# Substitutions in an antibody Fv against a Bacillaceae nucleotidyltransferase

The target was a nucleotidyltransferase from Bacillaceae, possibly a single domain of it.

Target sequence: MIIPKNVNDQIVEISQKSPCIKKVVLFGSRAYGDNKERSDIDLAVFAPEISQREWAKFIELIDESLETLLKIDLVLWETAPEKLKEEIKKCHYVLYEK

Starting Fv, numbered sequentially along each chain: VH: QVQLQESGPGLVKPSETLSLTCTVSGGSINDYGYAWGWIRQPPGKGLEWIGSINPLGNTSYNPSLKSRVTISVDTSKNQFSLKMNSMTAADTAVYYCARAHQGGFGADSDGGGNYFDYWGQGTLVTVSS VL: QSALTQPPSVSGAPGQRVAISCTGSSASSDDDITFHWYQQLPRTAPKLLIYGNSNRPSGVPDRFSGSQSGTSASLVITGLQPEDEADYFCQSYNFLDSPSVFGTGTKVTVL

Predicted starting complex, target first:
């Protein structure tokens, strides 16, 4: 299973309510399909207009709202290292696109 | 081999809603790494991507059509569907469903991103009063 | 984004080379976009011809080749055969801006 359906739906709902969020993609082991049941959920978030304060609030909203014990690792695309960006481009699963 | 088949009405009145279903056989709509798309082609014209959906229900839509298009998936029936509101004569086209490989691109990736490898035969939808 | 621009038609004699351009993408970098190509024979559904800029699916002859140049693409058919007479469509996937855009299509005529 890529990610739990309820977790996916909550990510989408939160993203829809957050105007600065343009796109959210899943990457890492869950995108490759070699994850464990307890593997982290690695998300890259595209938000070229987001302020540092708004980004911190988005992280808090994800942490507080998602009904899961799984760790959610968020990466802001615009500040991600180039090597990580290349990895994400190679294999990802689009969860949300505005 | 995976096969896709479109089904639905061939005639729609202006302002009404188009509803099409694509049935997938010879494979599972839940298969990892795929998305499921709708593409249309007006008679004698080019192809236009309408939108795609993955098995989790995540959608991507053509921005020019997004306000009146809904794509959904029913994994228990191995089907995905298109609804398009407010049909006009300009929406007369052959509608195709197709399977897409998900994200990734470039020559060294596992086949690049979002290309459609299996297509249905298409169904003509005519919008006429 | 508007449809990608392709020449409306190209023609060649059997054995000759034809090329089809695909231009007008809104991508800001060649690293953010990839191209695919489809062949559509008369009264049939499109068939995948080239994916990921230059890869051929099983069963596609090596006389079909694709390439990317900047944010544009090109399809080349060498050794043109009568059965290559068809419509050809490019498609772009732009990771940052827009998921998929098809080209306007090119009719290839074999003389």
């Amino acid at each position: 299973m890529i990610i739990p359906k309820n977790v996916n739906d909550q990510i989408v709902e939160i993203s829809q309510k957050s105007p600065c969020i343009k796109k959210v993609v899943l990457f890492g082991s869950r995108a490759y399909g070699d994850n464990k049941e307890r593997s982290d959920i690695d998300l890259a978030v595209f938000a070229p207009e987001i302020s540092q304060r708004e980004w911190a609030k988005f992280i808090e909203l994800i942490d507080e709202s998602l009904e899961t014990l799984l760790k959610i690792d968020l990466v802001l695309w615009e500040t991600a290292p180039e090597k990580l960006k290349e990895e994400i481009k190679k294999c990802h699963y689009v969860l949300y696109e505005k | 081999q995976v096969q896709l088949q479109e089904s639905g009405p061939g005639l729609v009145k202006p302002s009404e809603t188009l509803s099409l279903t694509c049935t997938v056989s010879g494979g599972s709509i839940n298969d990892y790494g795929y998305a499921w798309g709708w593409i249309r082609q007006p008679p004698g014209k080019g192809l236009e991507w309408i939108g795609s959906i993955n098995p989790l229900g995540n959608t991507s839509y053509n921005p020019s059509l997004k306000s009146r298009v809904t794509i959904s998936v029913d994994t228990s029936k191995n089907q995905f569907s298109l609804k398009m509101n407010s049909m006009t004569a300009a929406d007369t086209a052959v509608y195709y469903c197709a399977r897409a490989h998900q994200g990734g691109f470039g020559a060294d990736s596992d086949g690049g991103g979002n290309y459609f490898d299996y297509w249905g035969q298409g169904t003509l939808v005519t919008v006429s009063s | 984004q508007s449809a990608l621009t392709q020449p409306p038609s190209v023609s060649g004699a059997p054995g000759q080379r034809v090329a089809i351009s695909c231009t007008g993408s809104s991508a800001s970098s060649d690293d953010d976009i990839t191209f695919h190509w489809y062949q559509q024979l008369p009264r049939t559904a499109p068939k995948l011809l080239i994916y990921g800029n230059s890869n051929r699916p099983s069963g596609v002859p090596d006389r079909f080749s694709g390439s990317q140049s900047g944010t544009s693409a090109s399809l080349v058919i060498t050794g043109l055969q009568p059965e290559d007479e068809a419509d050809y469509f490019c498609q772009s996937y732009n990771f940052l801006d827009s998921p998929s855009v098809f080209g306007t299509g090119t009719k290839v005529t074999v003389l």

Nothing was measured in the laboratory: all structures were predicted, and each effect was judged from the computed interface.

## Round 1

With heavy leucine 56 changed to asparagine and light phenylalanine 95 to histidine, the target was predicted to be engaged far worse than by the starting design. Heavy Leu56 had rested against target Lys5 and Asn8, and light Phe95 against target Phe46, Trp77, Lys89 and His92. The variant could not be placed reliably, so loss of hydrophobic contact was only a plausible cause.

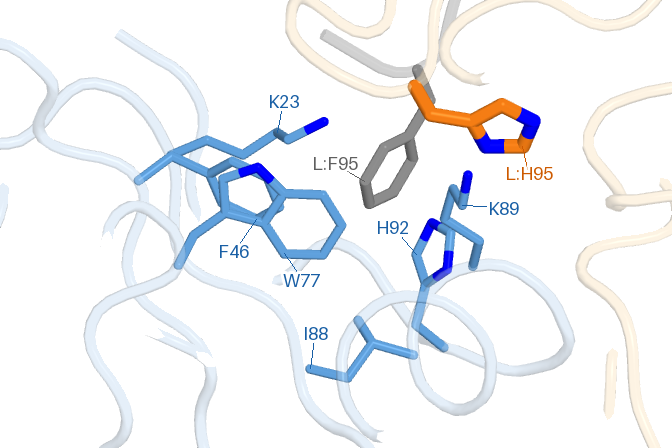
Light phenylalanine 95 (gray) to histidine (orange), with target residues including Phe46, Trp77 and His92 in blue. Each close-up shows one of several predicted models, with close polar atoms joined by dashes; the text goes by what most predictions agree on, which may be fewer bonds.

## Round 2

Predicted affinity was roughly maintained following light aspartate 32 to glutamate and light phenylalanine 95 to leucine. Light Leu95 kept the ring's packing partners and the backbone hydrogen bond to target Lys23, suggesting that an aliphatic side chain could serve here. Light Glu32 touched target Lys89 without the former salt bridge. The starting design remained the current lead.

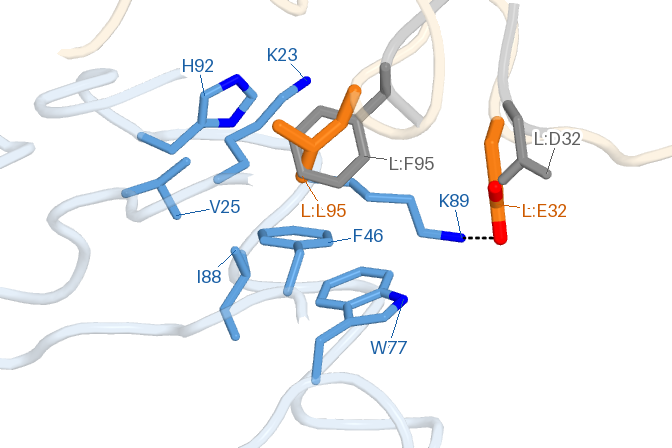
Light phenylalanine 95 to leucine and aspartate 32 to glutamate, with target Phe46, Trp77 and Lys89.

## Round 3

A variant combining heavy tyrosine 32 to histidine, heavy proline 55 to arginine, light phenylalanine 95 to aspartate and light proline 99 to valine was far inferior to the current lead in computed binding. No dependable binding geometry emerged. A carboxylate beside target Phe46 and Trp77 would probably be costly to desolvate, although its effect was not isolated.

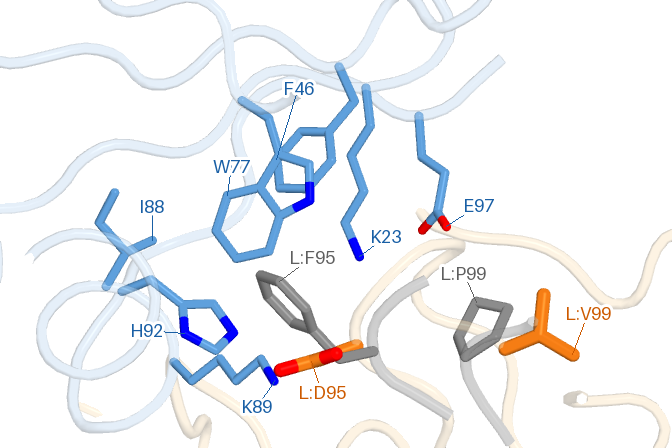
Light phenylalanine 95 to aspartate and proline 99 to valine, overlaid on the earlier pose, with target Phe46, Trp77 and Glu97.

## Round 4

With heavy asparagine 54 to aspartate and light phenylalanine 95 to tyrosine in place, modelled engagement was far poorer than for the current lead. Heavy Asn54 had only grazed target Val94, and the variant's placement was too uncertain to assign new contacts. The added charge, the added hydroxyl or both could have been responsible.

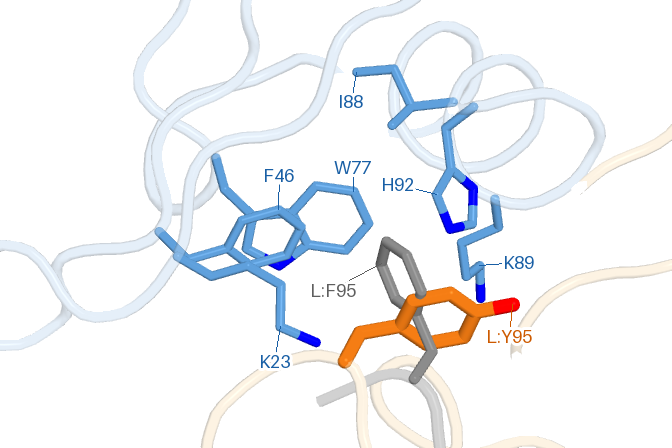
Light phenylalanine 95 to tyrosine, with target Lys23, Phe46 and Trp77.

## Round 5

Following heavy glutamine 102 to methionine and light phenylalanine 95 to tyrosine, predicted affinity decreased relative to the current lead. Light Tyr95 still met target Lys89 and His92 but lost target Phe46, Trp77 and Lys23, consistent with a hydroxyl fitting poorly in that hydrophobic patch. Heavy Met102 gave up the packing against target Tyr93, and the salt bridge from light Asp32 to target Lys89 also disappeared.

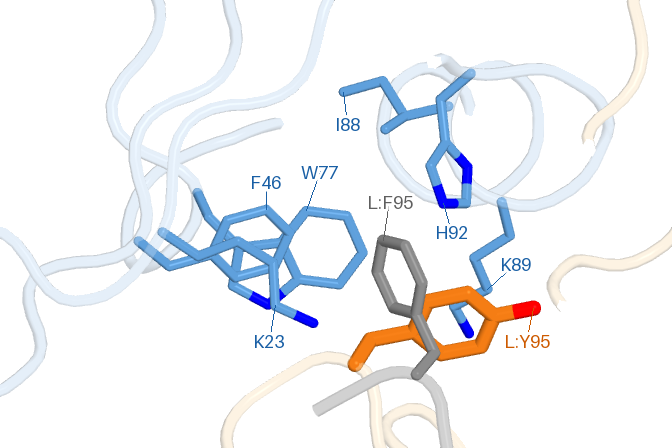
Light phenylalanine 95 to tyrosine, with target Phe46, Trp77, Lys89 and His92.

## Round 6

The variant carrying heavy tyrosine 34 to phenylalanine and light phenylalanine 95 to glutamine was set against the current lead, and its predicted binding was far inferior. Heavy residue 34 made little contact in either form. Light Gln95 merely brushed target Lys23 and retained none of the ring's packing, again suggesting that this CDR-L3 position needed a nonpolar side chain.

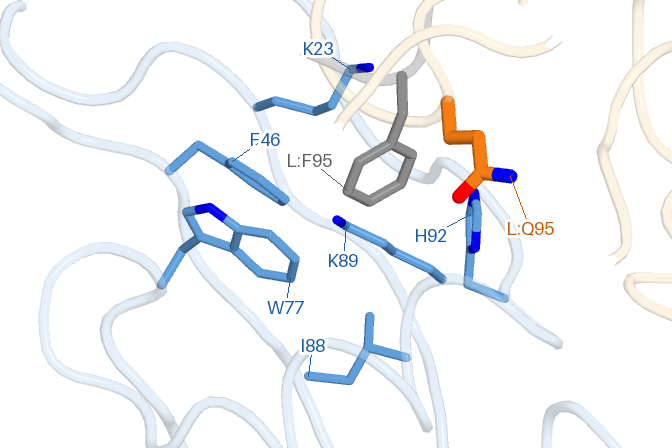
Light phenylalanine 95 to glutamine, with target Lys23, Phe46 and Trp77.

## Round 7

With heavy leucine 56 changed to arginine and light leucine 96 to tryptophan, the target was predicted to be engaged far worse than by the current lead. The Fv shifted, and heavy Arg56 lost the leucine's packing and its backbone hydrogen bond to target Lys5. Light Trp96 still lay against target Phe46 and Trp77, so the arginine seemed the likelier cause, though the bulkier ring may have contributed.

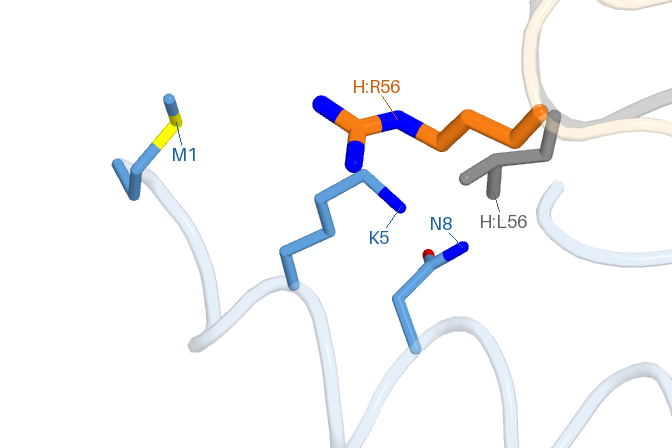
Heavy leucine 56 to arginine, with the old binder overlaid on the new pose beside target Met1, Lys5 and Asn8.

## Round 8

Computed affinity increased over the current lead following heavy tyrosine 32 to leucine, in CDR-H1. The tyrosine had contacted target Ile2, Tyr32 and Gly33 and hydrogen-bonded to the backbone of target Ala31 and Gly33. Heavy Leu32 kept only target Ile2 of these, but its backbone bonded to target Tyr93.

Heavy Pro55 also gained packing against target Tyr93, and heavy Ser60 and Lys66 gained hydrogen bonds to target Glu97, while heavy Leu56 lost some contacts. The smaller side chain may have let the heavy chain settle along this target strand. The variant became the current lead.

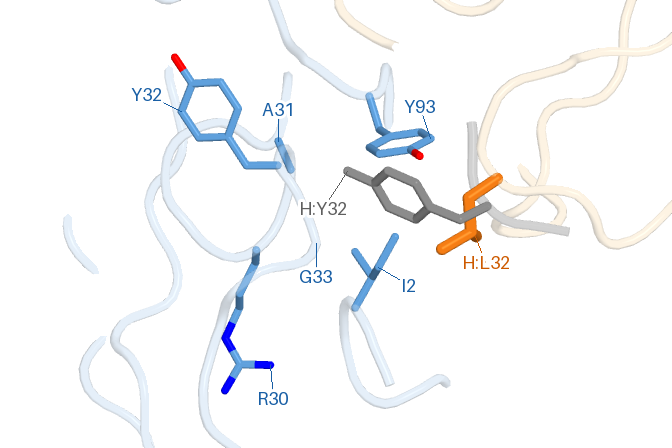
Heavy tyrosine 32 to leucine, with target Ile2, Ala31, Tyr32, Gly33 and Tyr93.

## Round 9

A variant with heavy asparagine 54 to glutamine, heavy asparagine 58 to phenylalanine, heavy glycine 104 to tyrosine and light tyrosine 93 to phenylalanine was far inferior to the current lead in modelled binding. The new heavy side chains all found packing partners, while light Phe93 made no steady contact. However, hydrogen bonds were lost from heavy residue 58 to target Asn8, heavy Leu32 to target Tyr93, and heavy Ser60 and Lys66 to target Glu97. The added bulk may have disturbed the fit along the strand.

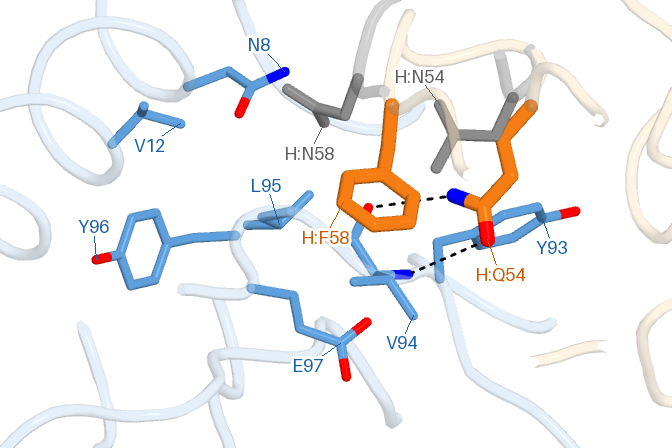
Heavy asparagine 58 to phenylalanine and asparagine 54 to glutamine, with target Asn8, Val94, Tyr96 and Glu97.

## Round 10

With heavy asparagine 58 to glycine and heavy serine 60 to arginine in CDR-H2, predicted engagement was better than for the current lead. Heavy Gly58 gave up the hydrogen bond to target Asn8 and most contact with target Leu95, which heavy Leu56 now reached. Heavy Arg60 replaced the serine's hydrogen bond to target Glu97 with a salt bridge and lay against target Val94. These gains apparently outweighed its proximity to the positive target Lys23. Both substitutions were carried forward.

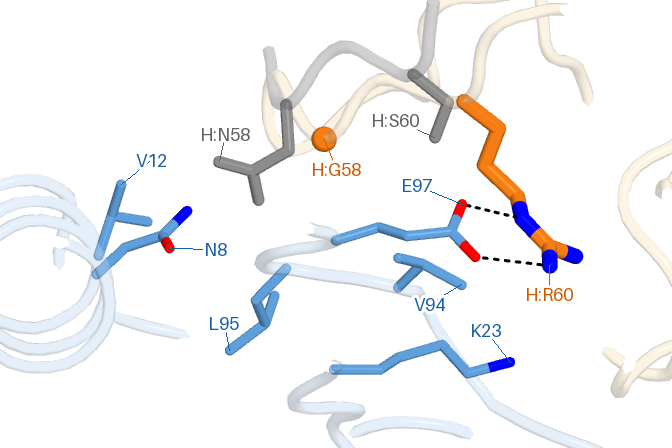
Heavy serine 60 to arginine and asparagine 58 to glycine, with target Lys23, Val94, Leu95 and Glu97.

## Round 11

Following the heavy substitutions glycine 33 to arginine, threonine 59 to leucine, glutamine 102 to histidine and phenylalanine 105 to isoleucine, predicted affinity rose above that of the current lead. Heavy Phe105 had packed against target Tyr93; the isoleucine kept this contact, added a backbone hydrogen bond to it and reached target Tyr32 and Gly33. Heavy His102 stayed against target Tyr93 but lost the glutamine's bond to the target His92 backbone, which heavy Gly103 now bonded instead.

Heavy residues 33 and 59 still made little or no contact, so a closer CDR-H3 fit was a plausible explanation, though no substitution was isolated. All four entered the current lead.

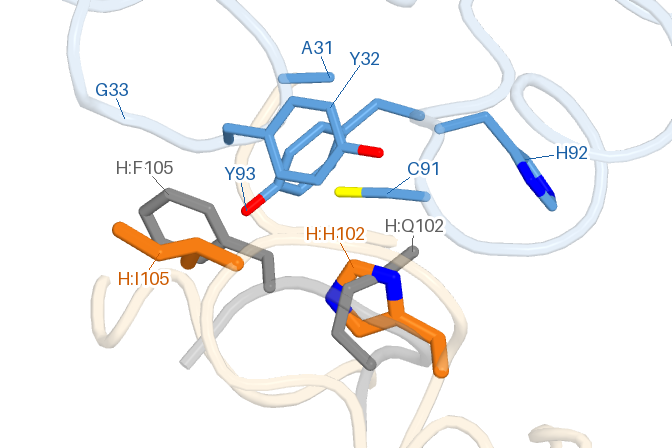
Heavy phenylalanine 105 to isoleucine and glutamine 102 to histidine, with target Tyr32, Gly33, His92 and Tyr93.

## Round 12

The variant with heavy glycine 58 to asparagine, leucine 59 to threonine, arginine 60 to leucine and isoleucine 105 to serine showed far weaker computed binding than the current lead. Heavy Leu60 preserved packing but could not form the salt bridge to target Glu97. Heavy Ser105 left target Tyr32, Gly33 and Tyr93 and bonded to the target Lys89 backbone. Heavy Asn58 regained its bond to target Asn8, which apparently did not offset these losses.

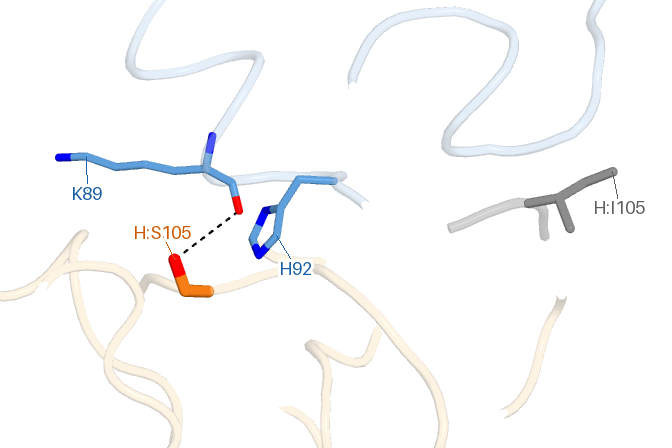
Heavy isoleucine 105 to serine, with the old binder overlaid on the new pose beside target Lys89 and His92.

## Round 13

With heavy proline 55 to serine, leucine 56 to valine, glycine 58 to serine and histidine 102 to asparagine in place, modelled engagement was far worse than for the current lead. The Fv moved, and heavy residues 55, 56 and 102 all lost their packing against target Tyr93. New contacts, including hydrogen bonds from heavy Ser58 and Asn102 to the target backbone, seemingly could not replace that cluster.

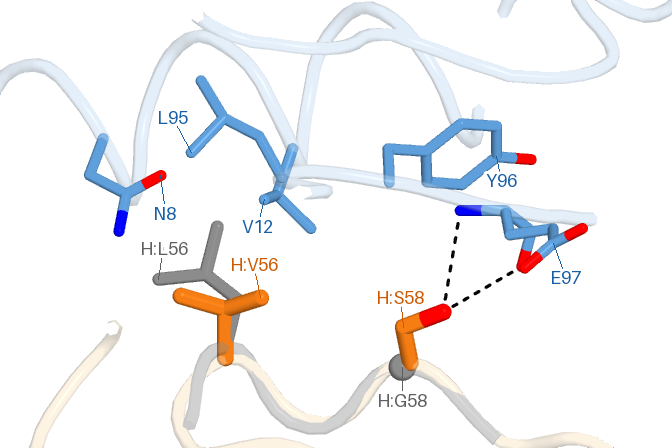
Heavy leucine 56 to valine and glycine 58 to serine, with the old binder overlaid on the new pose beside target Val12, Leu95 and Glu97.

## Round 14

Expected affinity fell below that of the current lead following heavy arginine 60 to asparagine. Heavy Asn60 hydrogen-bonded to target Glu97 but lacked the salt bridge and the packing against target Val94. This single substitution supported a contribution from the arginine, probably through both charge and length.

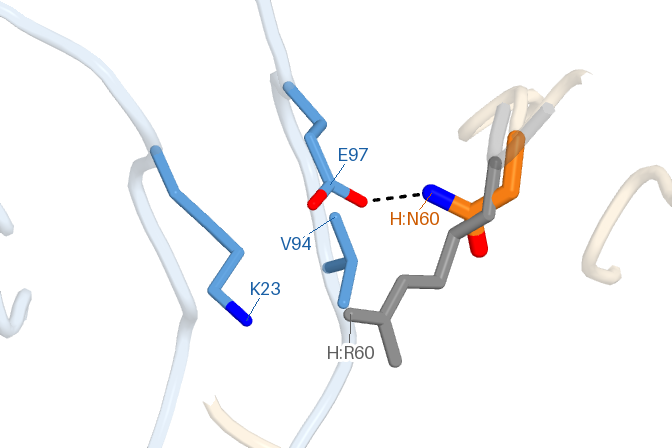
Heavy arginine 60 to asparagine, with target Lys23, Val94 and Glu97.

## Round 15

The heavy leucine 56 to tyrosine variant was far inferior to the current lead in predicted binding. The leucine had nestled among target Ile2, Ile3, Tyr93 and Leu95, with a backbone hydrogen bond to target Asn8. The tyrosine bonded to the target Ile3 backbone and reached target Lys5, but lost the former bond and the contacts with target Ile2 and Leu95. It was probably too large or polar for this site.

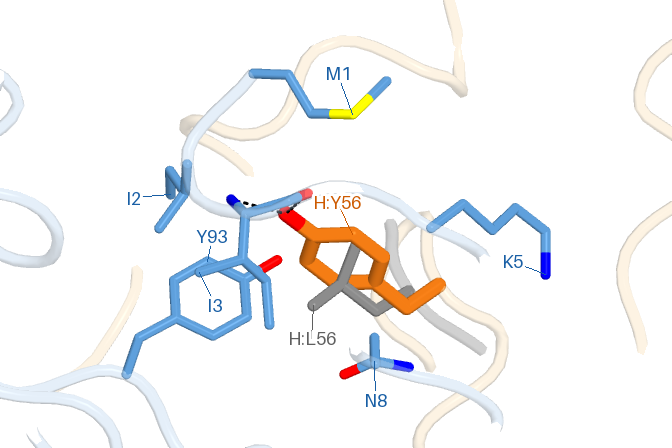
Heavy leucine 56 to tyrosine, with the old binder overlaid on the new pose beside target Ile3, Lys5, Asn8 and Tyr93.

## Best design

The round 11 variant was best overall, with predicted binding far better than at the start. It carried heavy Leu32, Arg33, Gly58, Leu59, Arg60, His102 and Ile105, with the light chain unchanged.

Final sequence: VH: QVQLQESGPGLVKPSETLSLTCTVSGGSINDLRYAWGWIRQPPGKGLEWIGSINPLGGLRYNPSLKSRVTISVDTSKNQFSLKMNSMTAADTAVYYCARAHHGGIGADSDGGGNYFDYWGQGTLVTVSS VL: QSALTQPPSVSGAPGQRVAISCTGSSASSDDDITFHWYQQLPRTAPKLLIYGNSNRPSGVPDRFSGSQSGTSASLVITGLQPEDEADYFCQSYNFLDSPSVFGTGTKVTVL

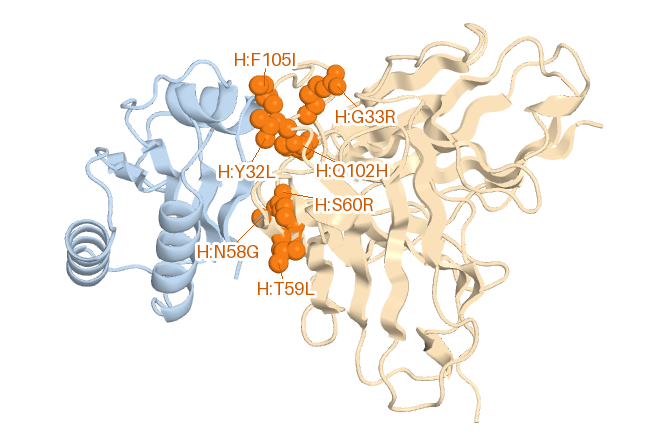
The final complex, with the target pale blue, the binder pale orange and side chains differing from the start as orange spheres.

## What the target wants from a binder

The predictions favored nonpolar anchors at two patches. Light residue 95, as phenylalanine or apparently leucine, covered target Phe46 and Trp77 together with light Leu96. Heavy Leu56 fitted among target Ile2, Ile3, Tyr93 and Leu95.

Along the target strand, they favored surrounding target Tyr93 with heavy Pro55, His102 and Ile105, supported by hydrogen bonds from heavy Leu32, Asn54 and Gly103 to target residues 92 to 94. Leucine was preferred to tyrosine at heavy 32. A long, positive side chain at heavy 60, with glycine at heavy 58, suited target Glu97, while light Asp32 paired with target Lys89.

The predictions argued against polar or charged residues at light 95, replacing heavy Leu56, removing the charge of heavy Arg60 and adding several bulky residues together along the strand. Except at heavy 32, 56 and 60, these preferences rested on combined substitutions or modelled contacts and were less certain.